Mutating a nanobody against a CDC23-like protein

The target was a eukaryotic cell division cycle protein 23-like protein, or possibly one domain of it. The site was a mostly helical surface that mixed charged, polar and hydrophobic side chains.

Target sequence: MAHLAHKAVQINKYRPETCCVIGNYYSIRGEHQKAILYFQRALKLNPKYLSAWTLMGHEFMELKNTNAAIQSYRQAVEVNRRDFRAWYGLGQAYEIIKMPFYGLHYYKIATQLRPYDSRMLLLLVKHMRNSIKSLMQ

Starting nanobody (VHH) sequence: QVQLQESGGGLVQAGGSLRLSCAASGISLINSRLAWYRQTPGKQRERIAIIYPFGLDLYVDSVKGRFTISRDDAKNTMYLQMNSLIPEDTAVYYCNLRNLLPPPSEEFWGRGTQVTVSS

Backbone model:
């Protein structure tokens, strides 16, 4: 990544792809603020660059900035409503902020996009049980 | 109590392959971000592969294209498939789990498994 990231910058630092390559380099190193900086640059160049919003959401989750993660995932699904990873991220983020019925809604959408993924179904059932427990309190 | 147990390490000749496994008990992997780290003597432990729930996987350049992280949530196990091994891959490999749901930020480590690649 370091060598490839440097070559990508030398070739074309004004492409969204290049910015995401650099962002991913910092992400795997655990340098989340730097990763976000480069994903933001990718989005300035192309606000509809599909994966950059979802990638930023993941970085904000690592920083425990759940509100910023929600905003990033919401932009991701606005750009591509079939981005099941962003819908799943919204589900997780709303669970963290203690709003499980919003989380359930988003997990249902992610499951509808991947209906044959047994892991999604198991997650949905587990979340429904947790939401029922929360309601009964 | 949460336990992570690596297996599959050993001695292999350059150009060969190994598959590392990390079996988890006491916690479900399905909601966890998982990673593999490696450490050579005298160096800091480095994260070489990461996988999020339901998808996104990232790799450092030195292993990209040769290593593949994967998960089998039904077996509660994650894997690292290591192909085209070179002597520079010799290290202790650690599996790592970070729970993404409340209570947040619990992180767990395996004991490590030695991988040795002979020239």
């Amino acid at each position: 990544m370091a060598h490839l990231a440097h070559k990508a910058v030398q070739i074309n630092k004004y492409r969204p792809e290049t910015c995401c390559v650099i962002g991913n380099y910092y992400s795997i190193r655990g340098e989340h603020q730097k990763a976000i900086l480069y994903f933001q640059r990718a989005l300035k160049l192309n606000p509809k660059y599909l994966s950059a919003w979802t990638l930023m959401g993941h970085e904000f989750m690592e920083l425990k900035n759940t509100n910023a993660a929600i905003q990033s995932y919401r932009q991701a699904v606005e750009v591509n409503r079939r981005d099941f990873r962003a819908w799943y991220g919204l589900g997780q983020a709303y669970e963290i902020i203690k709003m499980p019925f919003y989380g359930l809604h988003y997990y249902k959408i992610a499951t509808q996009l991947r209906p044959y993924d047994s892991r999604m179904l198991l997650l949905l059932v587990k979340h429904m049980r947790n939401s029922i427990k929360s309601l009964m309190q | 109590q949460v336990q992570l147990q690596e297996s599959g390490g050993g001695l292999v000749q350059a150009g060969g392959s190994l598959r590392l496994s990390c079996a988890a008990s006491g916690i479900s992997l399905i909601n966890s971000r998982l990673a593999w780290y490696r450490q050579t003597p005298g160096k800091q432990r480095e994260r070489i592969a990461i996988i999020y729930p339901f998808g996104l996987d990232l790799y450092v350049d030195s292993v990209k294209g040769r290593f593949t992280i994967s998960r089998d949530d039904a077996k509660n196990t994650m894997y690292l498939q290591m192909n085209s091994l070179i002597p520079e891959d010799t290290a202790v490999y650690y599996c790592n789990l970070r729970n993404l749901l409340p209570p947040p930020s619990e992180e767990f480590w395996g004991r490590g498994t030695q991988v040795t690649v002979s020239s």

Residues are numbered sequentially along each chain, not by an antibody scheme. All structures and binding effects here were computed, and none was measured.

In the starting model, the binder's CDR1 reached target Glu62, Tyr88 and Arg119, while CDR2 lay across target His58, Arg85 and Tyr88. CDR3 met target Glu62, Gln92, Glu95 and Ile96, and the framework leaned on target Ile28.

1. The first candidate combined R98K, L100M and L101T in CDR3. It was predicted to bind better than the start and became the running best. Lys98 kept the salt bridge to target Glu62 without the arginine's close approach to target Lys64, which may have eased repulsion. Met100 added a glancing contact with target Met61, while Thr101 held target Gln92 but gave up Glu95. No one mutation could be given the credit.

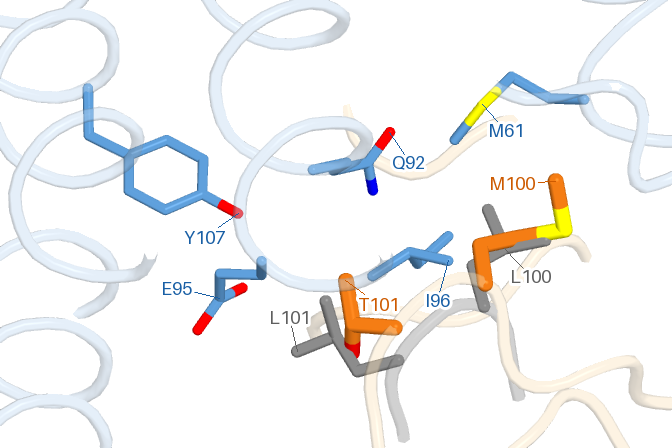
L101T and L100M near target Met61, Gln92, Glu95 and Ile96, with old side chains gray, new ones orange and target residues blue. These views use one predicted model apiece and draw its polar contacts as dashes; the text follows the consensus of the predictions, so the two can differ.

2. With T101S, predicted binding held steady, and Thr101 stayed. Removing the methyl group cost the packing against target Gln92, so that contact apparently contributed little in this design.

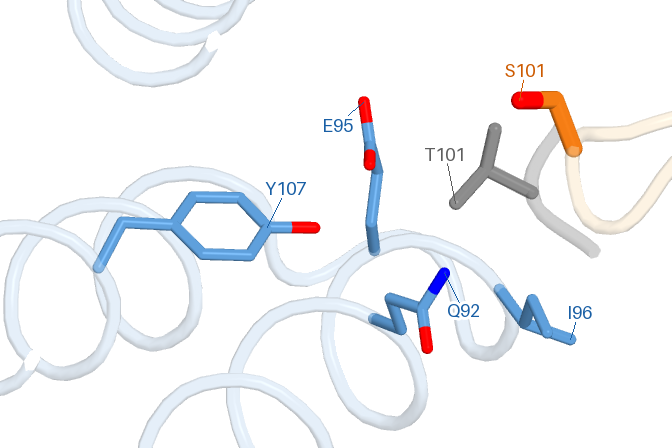
T101S beside target Gln92, Glu95 and Ile96.

3. The CDR1 mutation I30V was computed to be neutral for binding and was not kept. Both side chains rested on target Leu123, suggesting that the shorter one was enough.

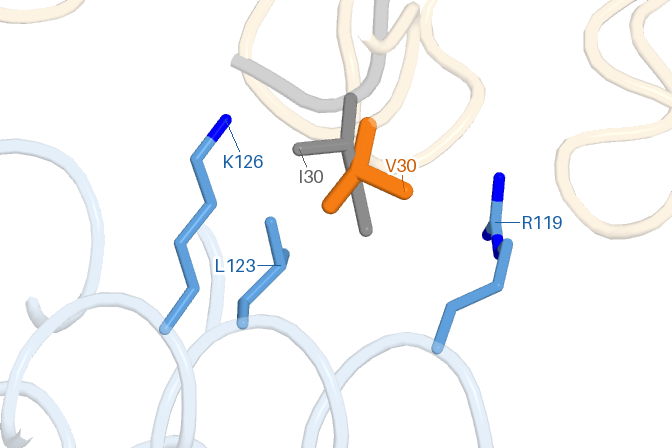
I30V with target Arg119, Leu123 and Lys126.

4. N31L, Y52T and S105A together were strongly unfavorable for predicted binding and were discarded. Binder Asn31 had hydrogen-bonded to target Tyr88, binder Tyr52 had packed against target His58 and hydrogen-bonded to Glu62, and binder Ser105 had grazed target Lys64. The candidate could not be placed reliably, so the loss of those hydrogen bonds was only a plausible cause.

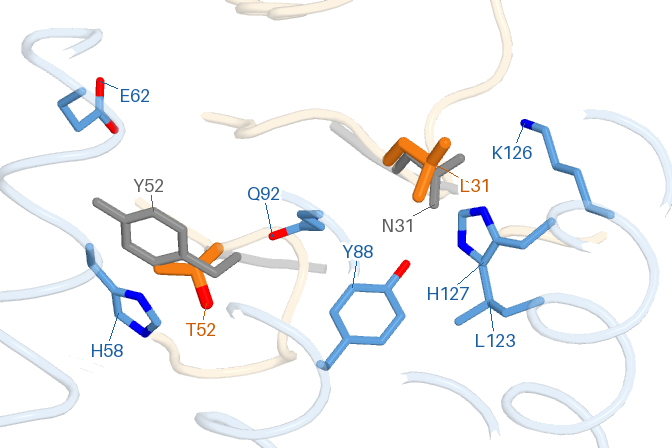
N31L and Y52T laid onto the earlier pose, near target His58, Glu62 and Tyr88.

5. The F54D candidate looked like a far better binder in the model and became the running best. In CDR2, Phe54 had lain against target Phe84 and Tyr88, with a backbone hydrogen bond to Arg85. Asp54 still touched target Tyr88, but also formed a salt bridge with Arg85 and a hydrogen bond with His58. These polar partners probably suited a carboxylate better than a phenyl ring, which could offer them neither bond. Binder Ile30 also gained contact with target Leu122.

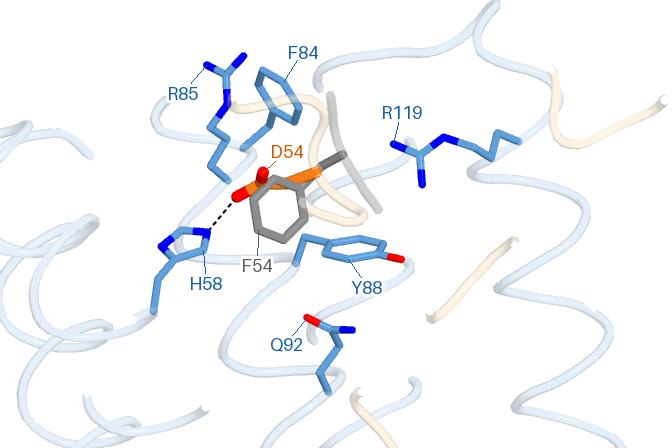
F54D among target His58, Phe84, Arg85 and Tyr88.

6. P102A was a keeper, predicted to bind better than the running best. Pro102 had rested on target Ile96, whereas Ala102 made no lasting contact, and binder Thr101 took over that surface. Removing the proline ring may have let CDR3 settle more comfortably.

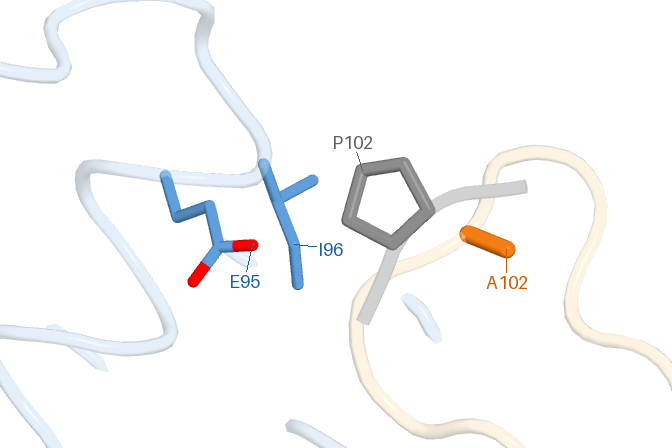
P102A near target Glu95 and Ile96.

7. With P53M, D54L and G55Q, predicted binding deteriorated sharply, and the running best stood. Met53 kept the proline's contacts, and Gln55 leaned on target Arg119. Leu54 packed among target Phe84, Arg85, Tyr88 and Met120 but lost the Arg85 salt bridge and His58 hydrogen bond, while binder Leu56 also left target Arg85. Given candidate 5, losing the aspartate was the likeliest cause, though it was not isolated here.

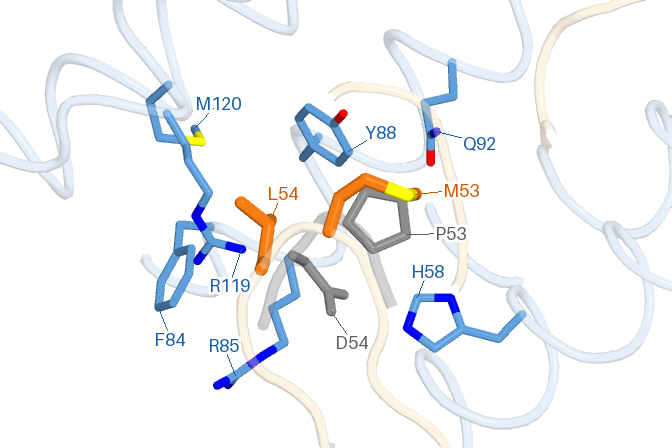
D54L and P53M with target His58, Arg85, Tyr88 and Met120.

8. N99D came out neutral for computed binding and was set aside. Asn99 had no stable partner, and Asp99 only brushed target Lys64, forming no salt bridge despite the opposite charge. A new contact between binder Pro53 and target Gln92 brought no evident benefit.

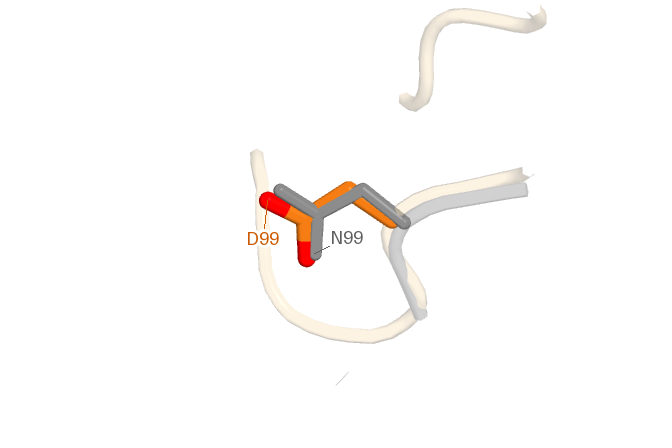
N99D, with no target residue close enough to be drawn.

9. The combination of D54Q, P104I and S105I was predicted to be highly unfavorable and was dropped. Glutamine removed the charge that had paired with target Arg85, and the isoleucines added hydrophobic bulk where CDR3 had met target Lys64. Either could have hurt, but there was no trustworthy pose in which to inspect them.

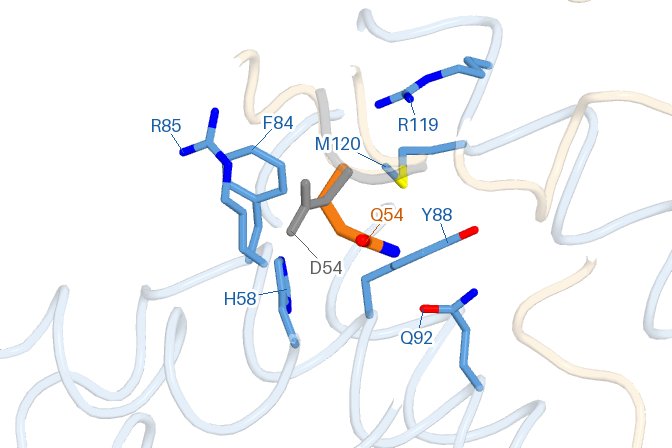
D54Q laid onto the earlier pose, near target His58, Arg85 and Tyr88.

10. The P53R candidate was modelled as a worse binder than the running best and was not kept. Arg53 preserved the proline's contacts with target Tyr88 and Arg119, added hydrogen bonds to target Tyr88 and Tyr107, and reached Gln92 and Leu123. However, binder Asn31 and Tyr52 lost their hydrogen bonds to target Tyr88 and Glu62, respectively. Accommodating the long, charged side chain seemed to cost more than its new contacts repaid.

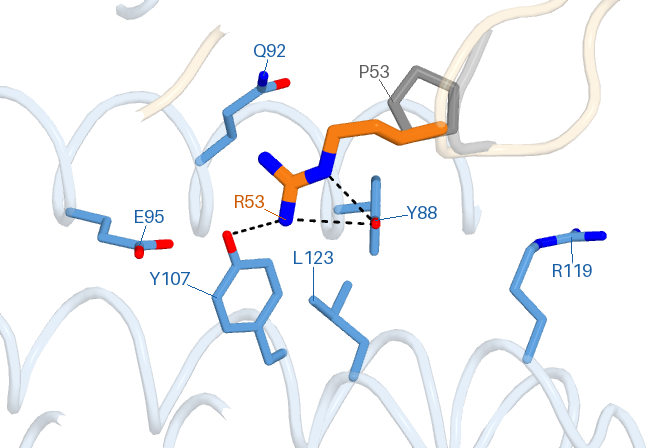
P53R among target Tyr88, Gln92, Tyr107 and Leu123.

11. L29I gave no predicted gain or loss, so Leu29 stayed. Neither side chain engaged the target steadily. The hydrogen bond from binder Asn31 to target Tyr88 disappeared here too, suggesting that it was dispensable on its own.

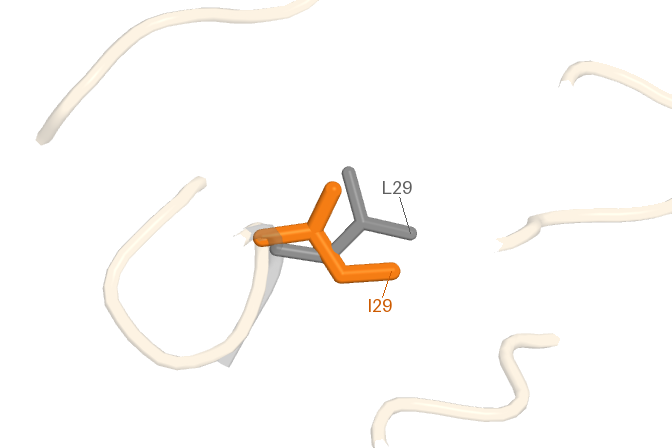
L29I, with no target residue near enough to be shown.

12. With G55E, computed binding stayed level, and the mutation was left behind. Gly55 had only skimmed target Arg85 and Arg119, whereas Glu55 formed salt bridges with target Arg114 and Arg119. It also came close to target Asp117, and that repulsion, along with the cost of stripping water from a charge, may have cancelled the benefit.

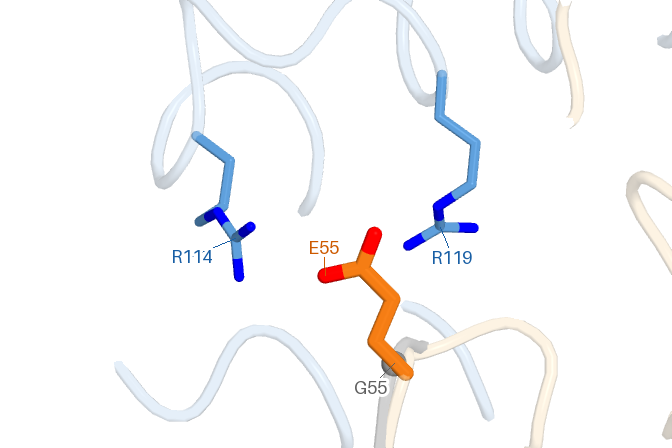
G55E with target Arg114 and Arg119.

13. S105N was neutral for predicted binding, leaving the running best unchanged. Serine and asparagine, both small and polar, lay against target Lys64 alike.

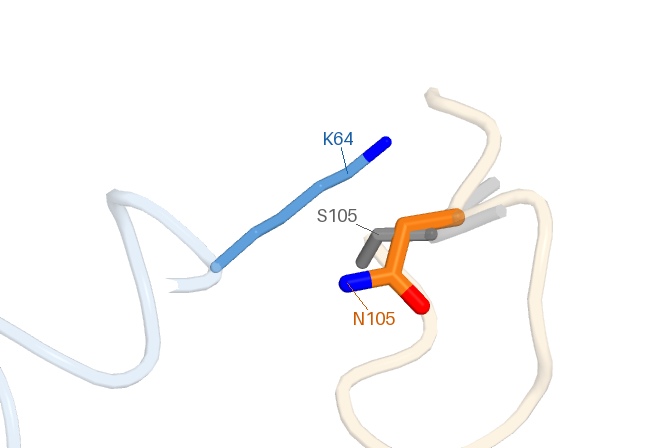
S105N beside target Lys64.

14. T101L, P104S and S105N together were favorable for modelled binding, and all were carried forward. Leu101 covered target Gln92, Glu95 and Ile96, as the threonine had by then, and Asn105 stayed against target Lys64. Where Pro104 had hardly met that lysine, Ser104 made a backbone hydrogen bond to it, as did binder Asn99. Binder Asn31 lost its bond to target Tyr88, and binder Asp73 its packing against target Arg119. Since S105N alone had been neutral, the gain presumably needed one or both of the other mutations, perhaps to reshape the loop around the lysine.

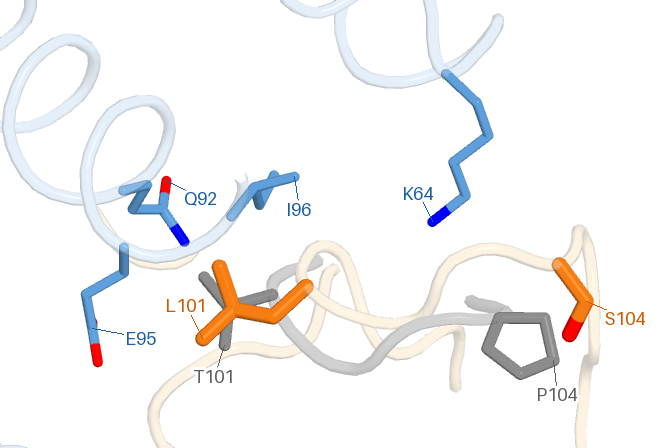
T101L and P104S with target Lys64, Gln92, Glu95 and Ile96.

15. The L101Y candidate was predicted to bind worse and was dropped. Tyr101 kept target Gln92 but exchanged Glu95 and Ile96 for Met61. Binder Tyr52 and Lys98 each lost part of their hold on target Glu62, although CDR1 gained contacts with target Tyr88, Gln92 and Leu122. The aromatic ring probably fitted the leucine's place poorly and shifted its neighbours.

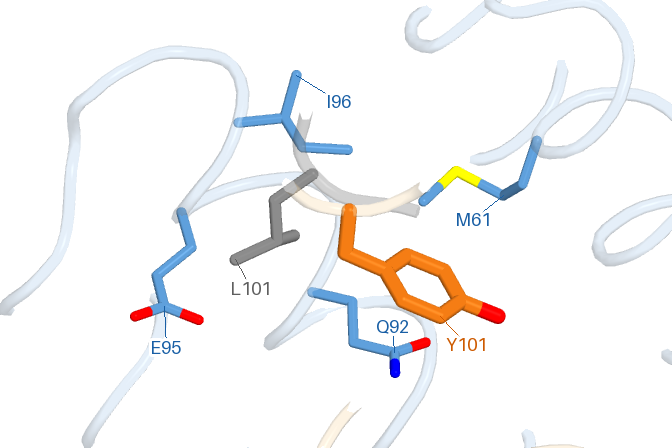
L101Y near target Met61, Gln92, Glu95 and Ile96.

16. With P53L, L101W and A102D, predicted binding fell far below the running best, and none was kept. Leu53 retained the proline's contacts, but Trp101 left target Glu95 and Ile96 for Tyr107, Leu123, Lys126 and His127. Asp102 lacked the alanine's backbone hydrogen bond to target Lys64, binder Asn99 lost its own, and binder Lys98 lost its bond to the backbone of target Glu62. This suggested a displaced CDR3, although no single mutation could be blamed.

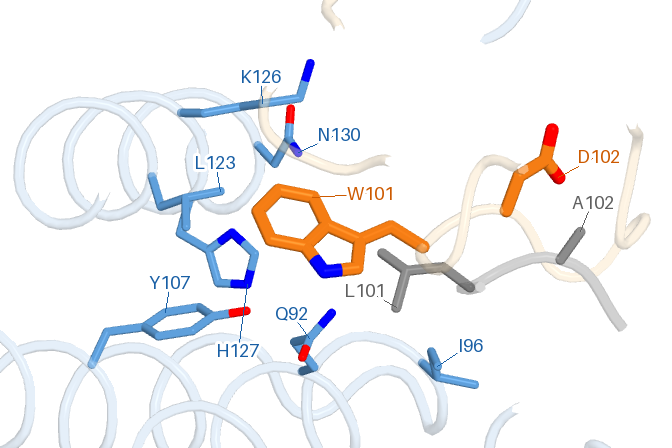
L101W and A102D near target Gln92, Ile96, Tyr107 and His127.

17. L58W, Y59R and N105R were together computed to be severely destabilizing for binding and were rejected. Binder Leu58 had rested on target Asn24, binder Tyr59 had grazed target Ile28, and binder Asn105 had lain against target Lys64. Crowding by the tryptophan or repulsion between Arg105 and that lysine was conceivable, but the model gave no dependable pose to support either idea.

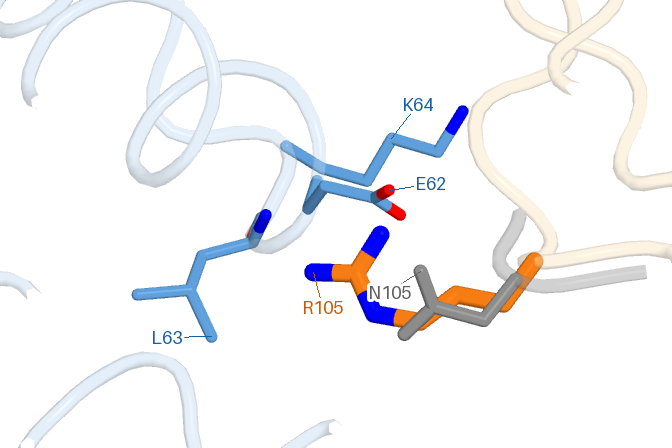
N105R laid onto the earlier pose, near target Glu62, Leu63 and Lys64.

The best design overall was candidate 14, predicted to bind far better than the start, with a confidently modelled interface. It carried F54D, R98K, L100M, P102A, P104S and S105N, with position 101 back at its original leucine.

Final sequence: QVQLQESGGGLVQAGGSLRLSCAASGISLINSRLAWYRQTPGKQRERIAIIYPDGLDLYVDSVKGRFTISRDDAKNTMYLQMNSLIPEDTAVYYCNLKNMLAPSNEEFWGRGTQVTVSS

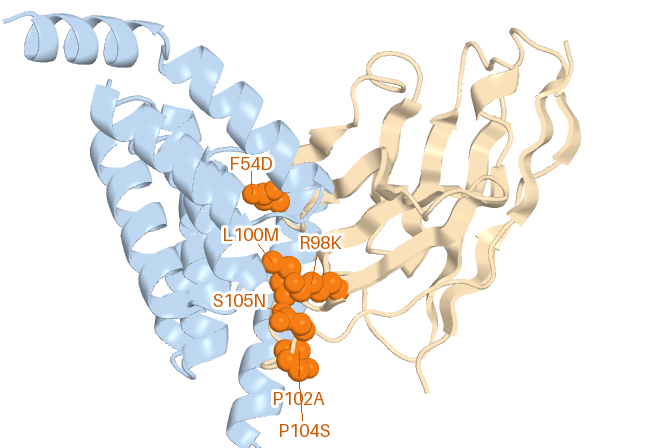
The final complex, with the target pale blue, the binder pale orange and side chains that differ from the start as orange spheres.

Above all, the predictions favored aspartate at binder position 54, paired with target Arg85 and His58. Beside it they preferred Pro53 to arginine against target Tyr88. Binder Arg33, Tyr52 and Lys98 supplied positive charges and hydrogen bonds to target Glu62, and binder Arg47, Ile50 and Val60 covered target Ile28, though none of these was tested alone.

In CDR3, the predictions favored alanine over proline at 102 and a loop whose backbone could hydrogen-bond to target Lys64, with Met100 against target Met61 and small polar residues at 104 and 105. Binder position 101 accommodated leucine, threonine or serine near target Gln92, and position 30 took isoleucine or valine against target Leu123. The models argued against aromatic rings at 101 and against the combinations that replaced binder Tyr52 or Asp54 or put bulky residues at 105. Added contacts, even salt bridges, brought no predicted gain when they came with a nearby like charge or a weaker hold on target Glu62.